Q: The target is zinc-containing ferredoxin: MAIDPQFTENRAQVDTHKGHDVWGPVEEPEKLGVHGTHVAVDFDICLADGACLEDCPVDVFEWVETPDHPESERKADPANETQCIDCMLCVDVCPVDAIDVDAGRA

The starting minibinder is: SLRRERLRKMARAMKKFYKVYQKGKVDELTLEDLHEMFKDVDPEEFERFLEEIRKRDGGRNAEFLEQLREKFREYVRARRN

In silico complex, binder last:
Amino acid sequence: MAIDPQFTENRAQVDTHKGHDVWGPVEEPEKLGVHGTHVAVDFDICLADGACLEDCPVDVFEWVETPDHPESERKADPANETQCIDCMLCVDVCPVDAIDVDAGRA
Amino acid sequence: SLRRERLRKMARAMKKFYKVYQKGKVDELTLEDLHEMFKDVDPEEFERFLEEIRKRDGGRNAEFLEQLREKFREYVRARRN
Repeated sequence: MAIDPQFTENRAQVDTHKGHDVWGPVEEPEKLGVHGTHVAVDFDICLADGACLEDCPVDVFEWVETPDHPESERKADPANETQCIDCMLCVDVCPVDAIDVDAGRA
Repeated sequence: SLRRERLRKMARAMKKFYKVYQKGKVDELTLEDLHEMFKDVDPEEFERFLEEIRKRDGGRNAEFLEQLREKFREYVRARRN
């Protein structure tokens, strides 16, 4: 299972968080949506591997607590997506394909 | 895998540079600093990686990328001796 690269067409925008959008549906704690637009993380796929956060050269990602989520209880939030330089490292290193990056979406 | 390991080494080098760049202290980097920053990356691979990023970036981060490439090339020149 991988993030839908067309999520802005297939999902409703339902919230904002730290200046980035949240794309629904959201039904806590089991469904948390896709977070971000330029740099997007599907919180229902992310399993908190941490490679994206460790390897991002411009610190796009921050940990967010997600208690009782079935995949993991923290997620790599693209809190600083405006810093992204489109290097694609996070897409490549994510073991579950939870991340998509496309500057054209924003 | 070996490809992912190489990508992670390049990412770490960029991250070290980015932290110095954010503080406005790039001009204070010594050759020893550059060695510690870049010793684990393959020069030809890193040049290609930076060029691919420059192309995707479209100029948004041109100053950062230019300074990074300039300092990396300074390291490569010093390493030849």

A: Every structure and binding outcome here is computed, not measured.

Q: Rate the binder replacement Y18W as positive, negative, or null for affinity.

A: Null, by prediction. Tyr18, in the binder's first helix, rests against the target's Pro57 and Val58. The larger tryptophan keeps Val58 but trades Pro57 for Gln83, while a little packing disappears elsewhere. Tyr18 stays.

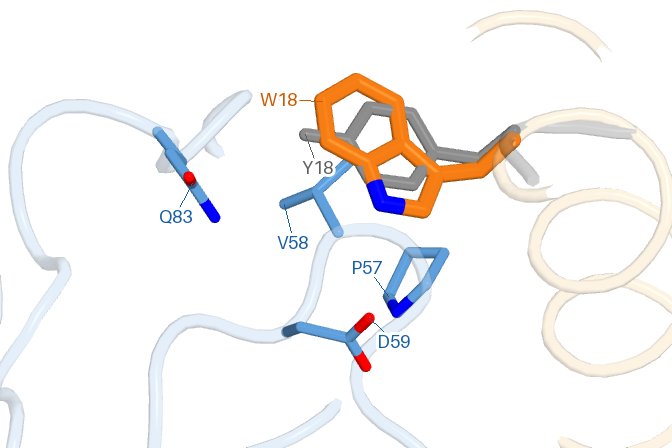
Y18W beside target Pro57, Val58 and Gln83, with the old side chain gray, the new one orange and target residues blue. Each close-up shows one of several predicted models, with close polar atoms joined by dashes; some don't hold up in repeat predictions, and the text doesn't count them.

Q: Is R4G tolerated without loss of affinity?

A: Yes, predicted affinity is about unchanged. Arg4, early in the first helix, hydrogen-bonds to the backbone of target Asp92, whereas glycine makes no lasting contact. That bond appears dispensable, but with nothing gained, Arg4 remains.

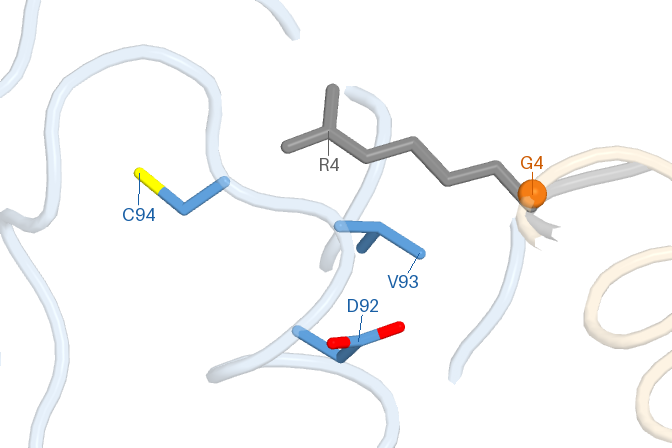
R4G near target Asp92 and Val93.

Q: What verdict would you give R56F with R60E?

A: Unfavourable; predicted binding goes down. Binder Arg56, in the third helix, hydrogen-bonds to the backbone of target Asp86 and Cys87. Arg60, in the following loop, forms a salt bridge with Asp86. The mutant cannot be placed reliably. Phenylalanine lacks arginine's hydrogen-bond donors and glutamate could repel Asp86, so either may be responsible, and neither is kept.

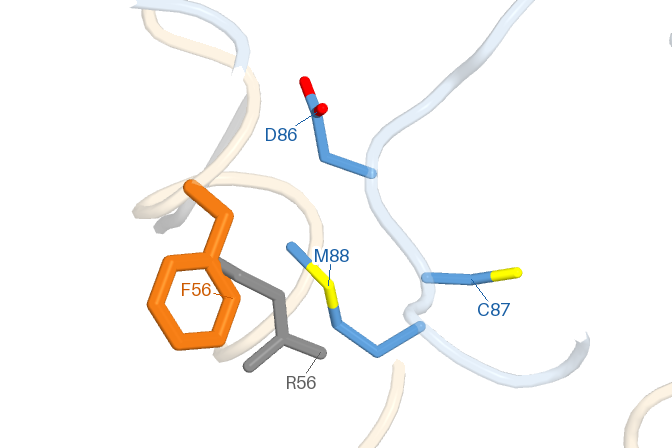
R56F with target Asp86, Cys87 and Met88.

Q: Would ordering K15P with Y18F give me a better binder?

A: No, a far worse one is predicted. In the first helix, Lys15 bonds to the backbone of target Glu54 and pairs with Asp59, while Tyr18 covers Pro57 and Val58. No trustworthy binding arrangement emerges for the mutant. Helix-breaking proline is the likelier culprit, though the replacements are not separated. Both are dropped.

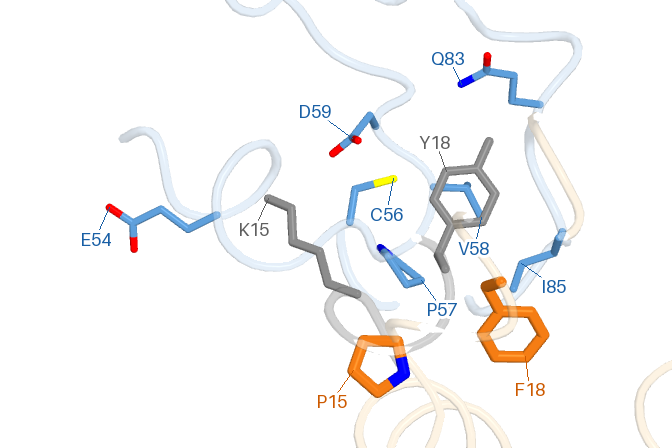
K15P and Y18F around target Glu54, Pro57, Val58 and Asp59.

Q: Rate N61Q for affinity.

A: Null, most likely, in the prediction. Binder Asn61, in the loop after the third helix, touches target Ile85. The longer glutamine keeps that contact and reaches the backbone of target Gln83 with a hydrogen bond, but the first helix loses some packing. The starting design remains the incumbent.

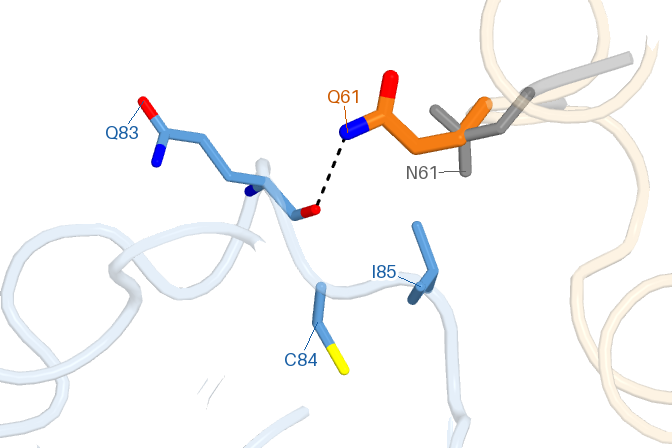
N61Q beside target Gln83 and Ile85.

Q: Is D57N together with N61Q tolerated?

A: Yes, and predicted affinity even improves. Asp57, in the third helix, has no stable partner, but asparagine hydrogen-bonds to target Asp86. Binder Gln61 again engages the target's Gln83 and Ile85. Since N61Q alone is neutral, D57N probably makes the difference, alone or in concert, by turning a charge that repels Asp86 into a donor. This mutant becomes the incumbent.

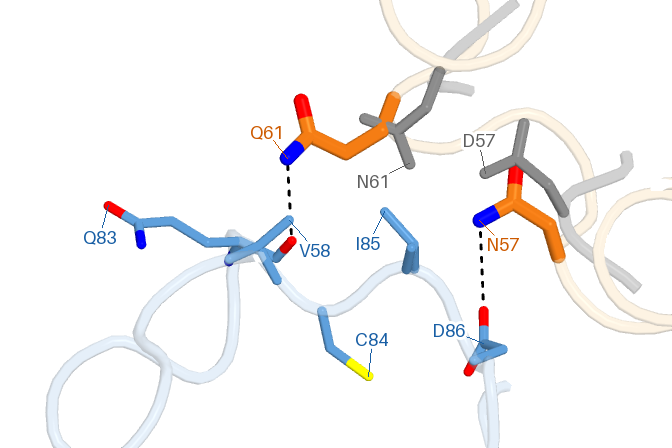
D57N and N61Q with target Gln83, Ile85 and Asp86.

Q: What is your verdict on Y18W in this background?

A: Neutral; modelled binding is flat. Binder Tyr18 now touches only target Val58. Tryptophan retains that, adds Gln83 and hydrogen-bonds to Asp59, yet the additions bring no evident benefit. Either ring seems adequate, and tyrosine stays.

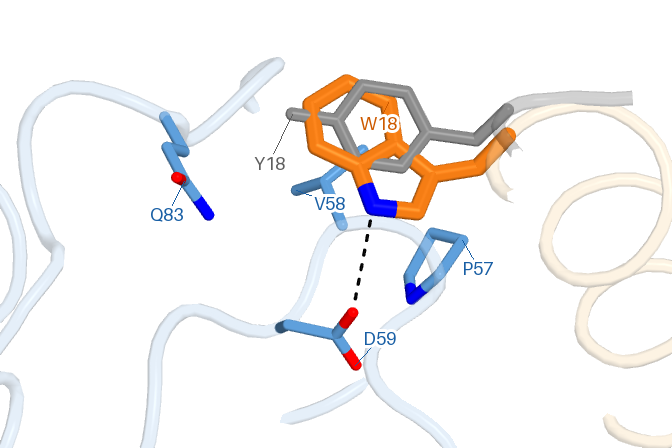
Y18W among target Val58, Asp59 and Gln83.

Q: Would ordering R4F give me a better binder?

A: No, an equivalent one is expected. In the incumbent, Arg4 lies against target Val93, while phenylalanine only grazes Asp92. Binder Arg3 loses its salt bridge to target Asp92 as binder Lys15 regains one to Asp59. Position 4 again looks forgiving, and the incumbent stands.

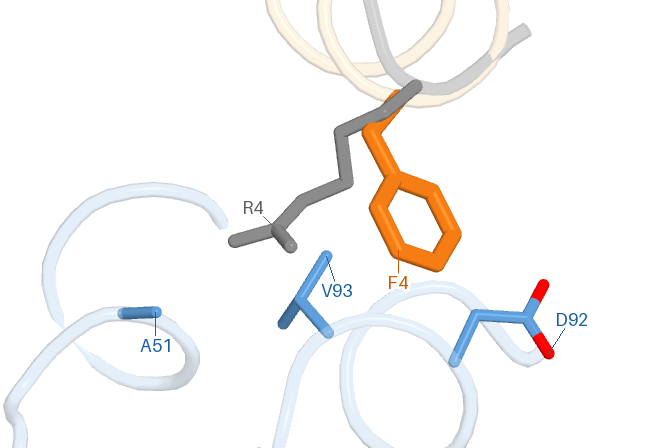
R4F near target Asp92 and Val93.

Q: How do you rate Q61F with F64L?

A: Strongly negative, by prediction. Phenylalanine at binder position 61 touches target Cys84 and Ile85 but gives up glutamine's bond to the Gln83 backbone. In the fourth helix, Phe64 leans on target Ile85, a contact the smaller leucine fails to hold. Either loss could matter, and both replacements are discarded.

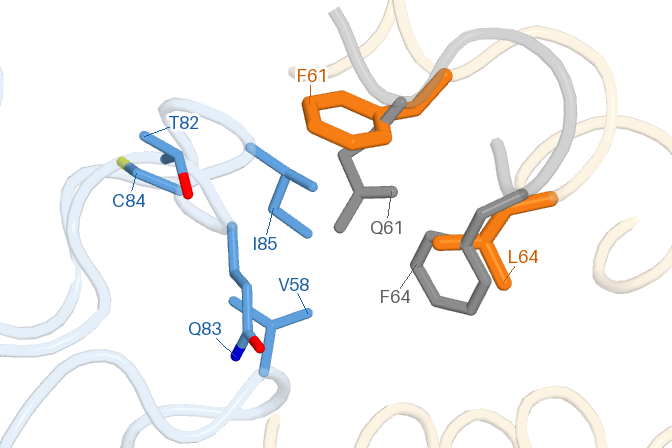
Q61F and F64L around target Gln83, Cys84 and Ile85.

Q: Is F49H tolerated without loss of affinity?

A: Yes, and predicted affinity rises greatly. Phe49, in the third helix, sits against target Leu89, whereas histidine merely brushes Cys87, which hardly explains the gain. Elsewhere, binder Arg4, Arg8 and Met14 gain contacts with target Asp92, Leu89 and Ile85 respectively, although binder Arg60 loses its salt bridge. Perhaps the smaller, more polar ring lets the first helix settle better. This mutant is the new incumbent.

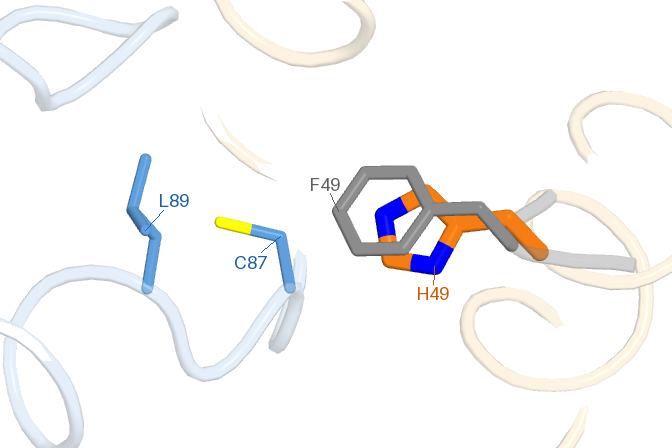
F49H beside target Cys87 and Leu89.

Q: What verdict would you give F64K with L65F?

A: Very unfavourable; predicted binding falls sharply. In the fourth helix, Phe64 covers target Val58 and Ile85, and Leu65 also meets Ile85. Lysine scarcely reaches target Gln83, and the new phenylalanine finds no regular partner. Uncovering this hydrophobic patch plausibly explains the drop, though the blame cannot be divided. Neither is kept.

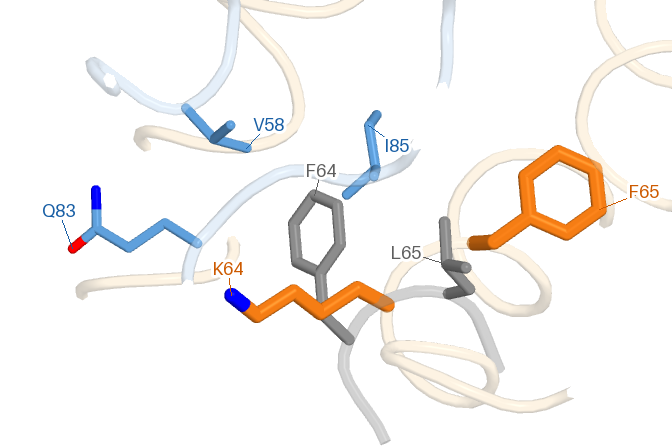
F64K and L65F with target Val58, Gln83 and Ile85.

Q: Would ordering N57F improve on the incumbent?

A: No, it is predicted to bind far worse. Binder Asn57 now hydrogen-bonds to the target's Cys84 backbone and to Asp86, while touching Ile85. Phenylalanine cannot make those bonds and only skims Asp86. The site appears to favor a compact, neutral, polar side chain, so Asn57 stays.

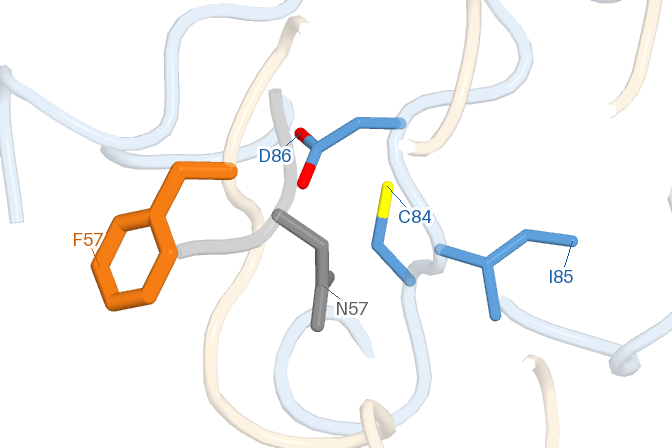
N57F against target Cys84, Ile85 and Asp86.

Q: Rate I53L with R60K.

A: Null, by prediction. Ile53, in the third helix, spans target Ile85 and Cys87, and leucine holds only Cys87. In the binder's loop, lysine preserves Arg60's hydrogen bond to the backbone of target Ala103 but not its packing there. These conservative changes seem acceptable together, but are not carried forward.

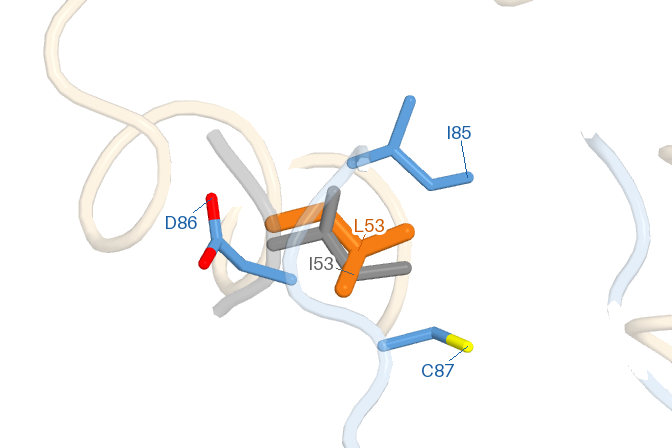
I53L beside target Ile85 and Cys87.

Q: Is L7T tolerated?

A: No, much of the predicted affinity is lost. Leu7, in the first helix, nestles against target Leu89. Threonine still touches it and adds Val93, but binder Arg4 loses its salt bridge to target Asp92, and binder Arg8 leaves Leu89. A smaller, polar residue less suited to helices may seat this segment poorly. Leu7 stays.

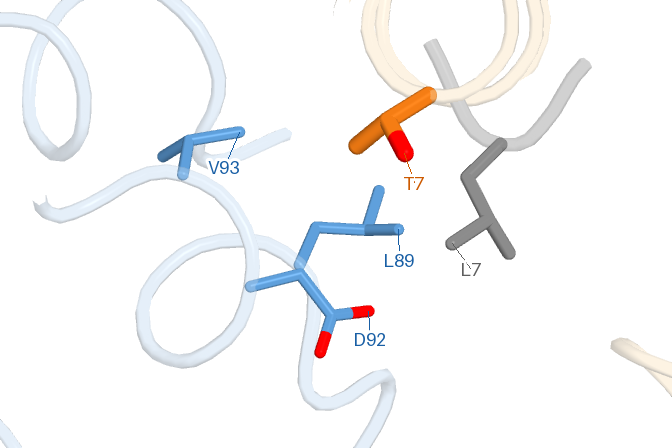
L7T with target Leu89, Asp92 and Val93.

Q: What is your verdict on I53T?

A: Unfavourable; modelled binding drops steeply. Threonine touches target Ile85 and Cys87 just as binder Ile53 does, so the partners alone do not explain it. Reduced hydrophobic bulk may be the cause, and binder Arg4 also loses its bonds to target Asp92. The incumbent is unchanged.

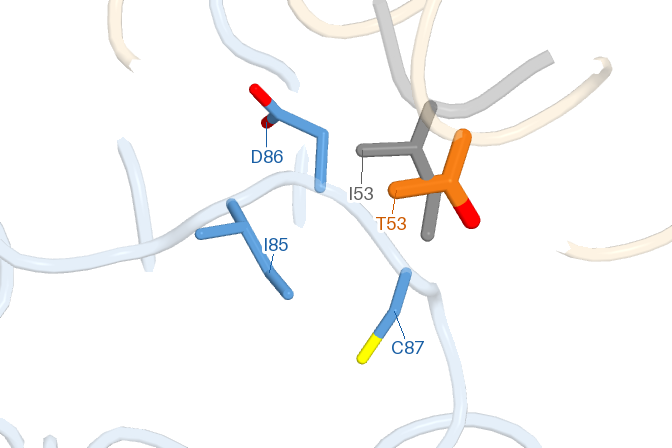
I53T beside target Ile85 and Cys87.

Q: Would ordering L65A give me a better binder?

A: No, a far weaker one is predicted. Binder Leu65 lies against target Ile85, and with alanine the complex has no dependable modelled arrangement. The methyl group is probably too short to cover Ile85, or to support the fourth helix. Leu65 is retained.

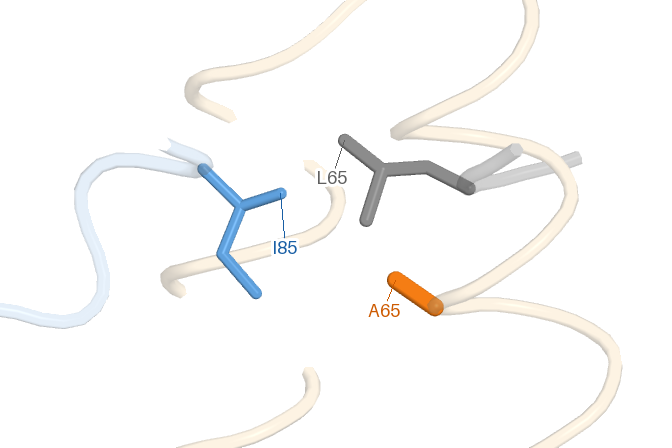
L65A next to target Ile85.

Q: Rate R4H with I53V for affinity.

A: Strongly negative in the prediction. Histidine keeps binder Arg4's contacts with target Val93 and the Asp92 backbone but loses the salt bridge. Valine, like binder Ile53, reaches target Ile85 and Cys87. Shrinking position 53 is suspect, given the threonine result, but position 4 proved forgiving only before F49H and cannot be cleared. Neither replacement is kept.

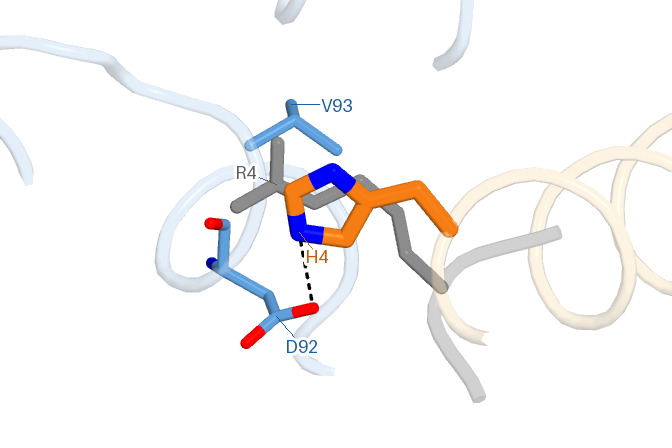
R4H near target Asp92 and Val93.

Q: Which design comes out best?

A: The one carrying F49H, D57N and N61Q, which has a confidently modelled interface and is predicted to bind far better than the start: SLRRERLRKMARAMKKFYKVYQKGKVDELTLEDLHEMFKDVDPEEFERHLEEIRKRNGGRQAEFLEQLREKFREYVRARRN

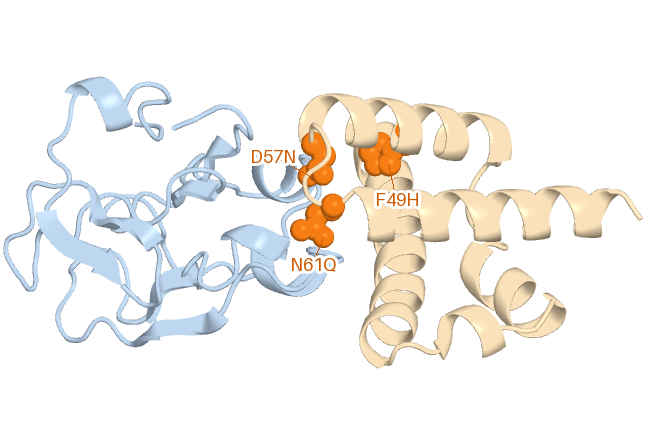
The final complex, with the target pale blue, the binder pale orange and side chains that differ from the start as orange spheres.

Q: What does this target want from a binder?

A: The predictions favor hydrophobic cover around target Ile85, supplied by binder Ile53, Phe64 and Leu65, with Leu7 against target Leu89. Around the target's Thr82 to Asp86, they favor hydrogen-bond donors: binder Arg56, Gln61 and especially Asn57.

The binder's first helix offers Arg3, Arg4 and Arg8 to target Asp92 and Asp55, and Met14, Lys15 and an aromatic residue at 18 to the target's Pro57 and Val58 region. Histidine is preferred to phenylalanine at binder position 49, despite making less contact.

The predictions argue against smaller residues at binder positions 7, 53 and 65, and against phenylalanine at 57. Less certainly, they disfavor acidic side chains near target Asp86, losing binder Phe64, and proline within the first helix. Extra contacts alone do not reliably improve predicted binding.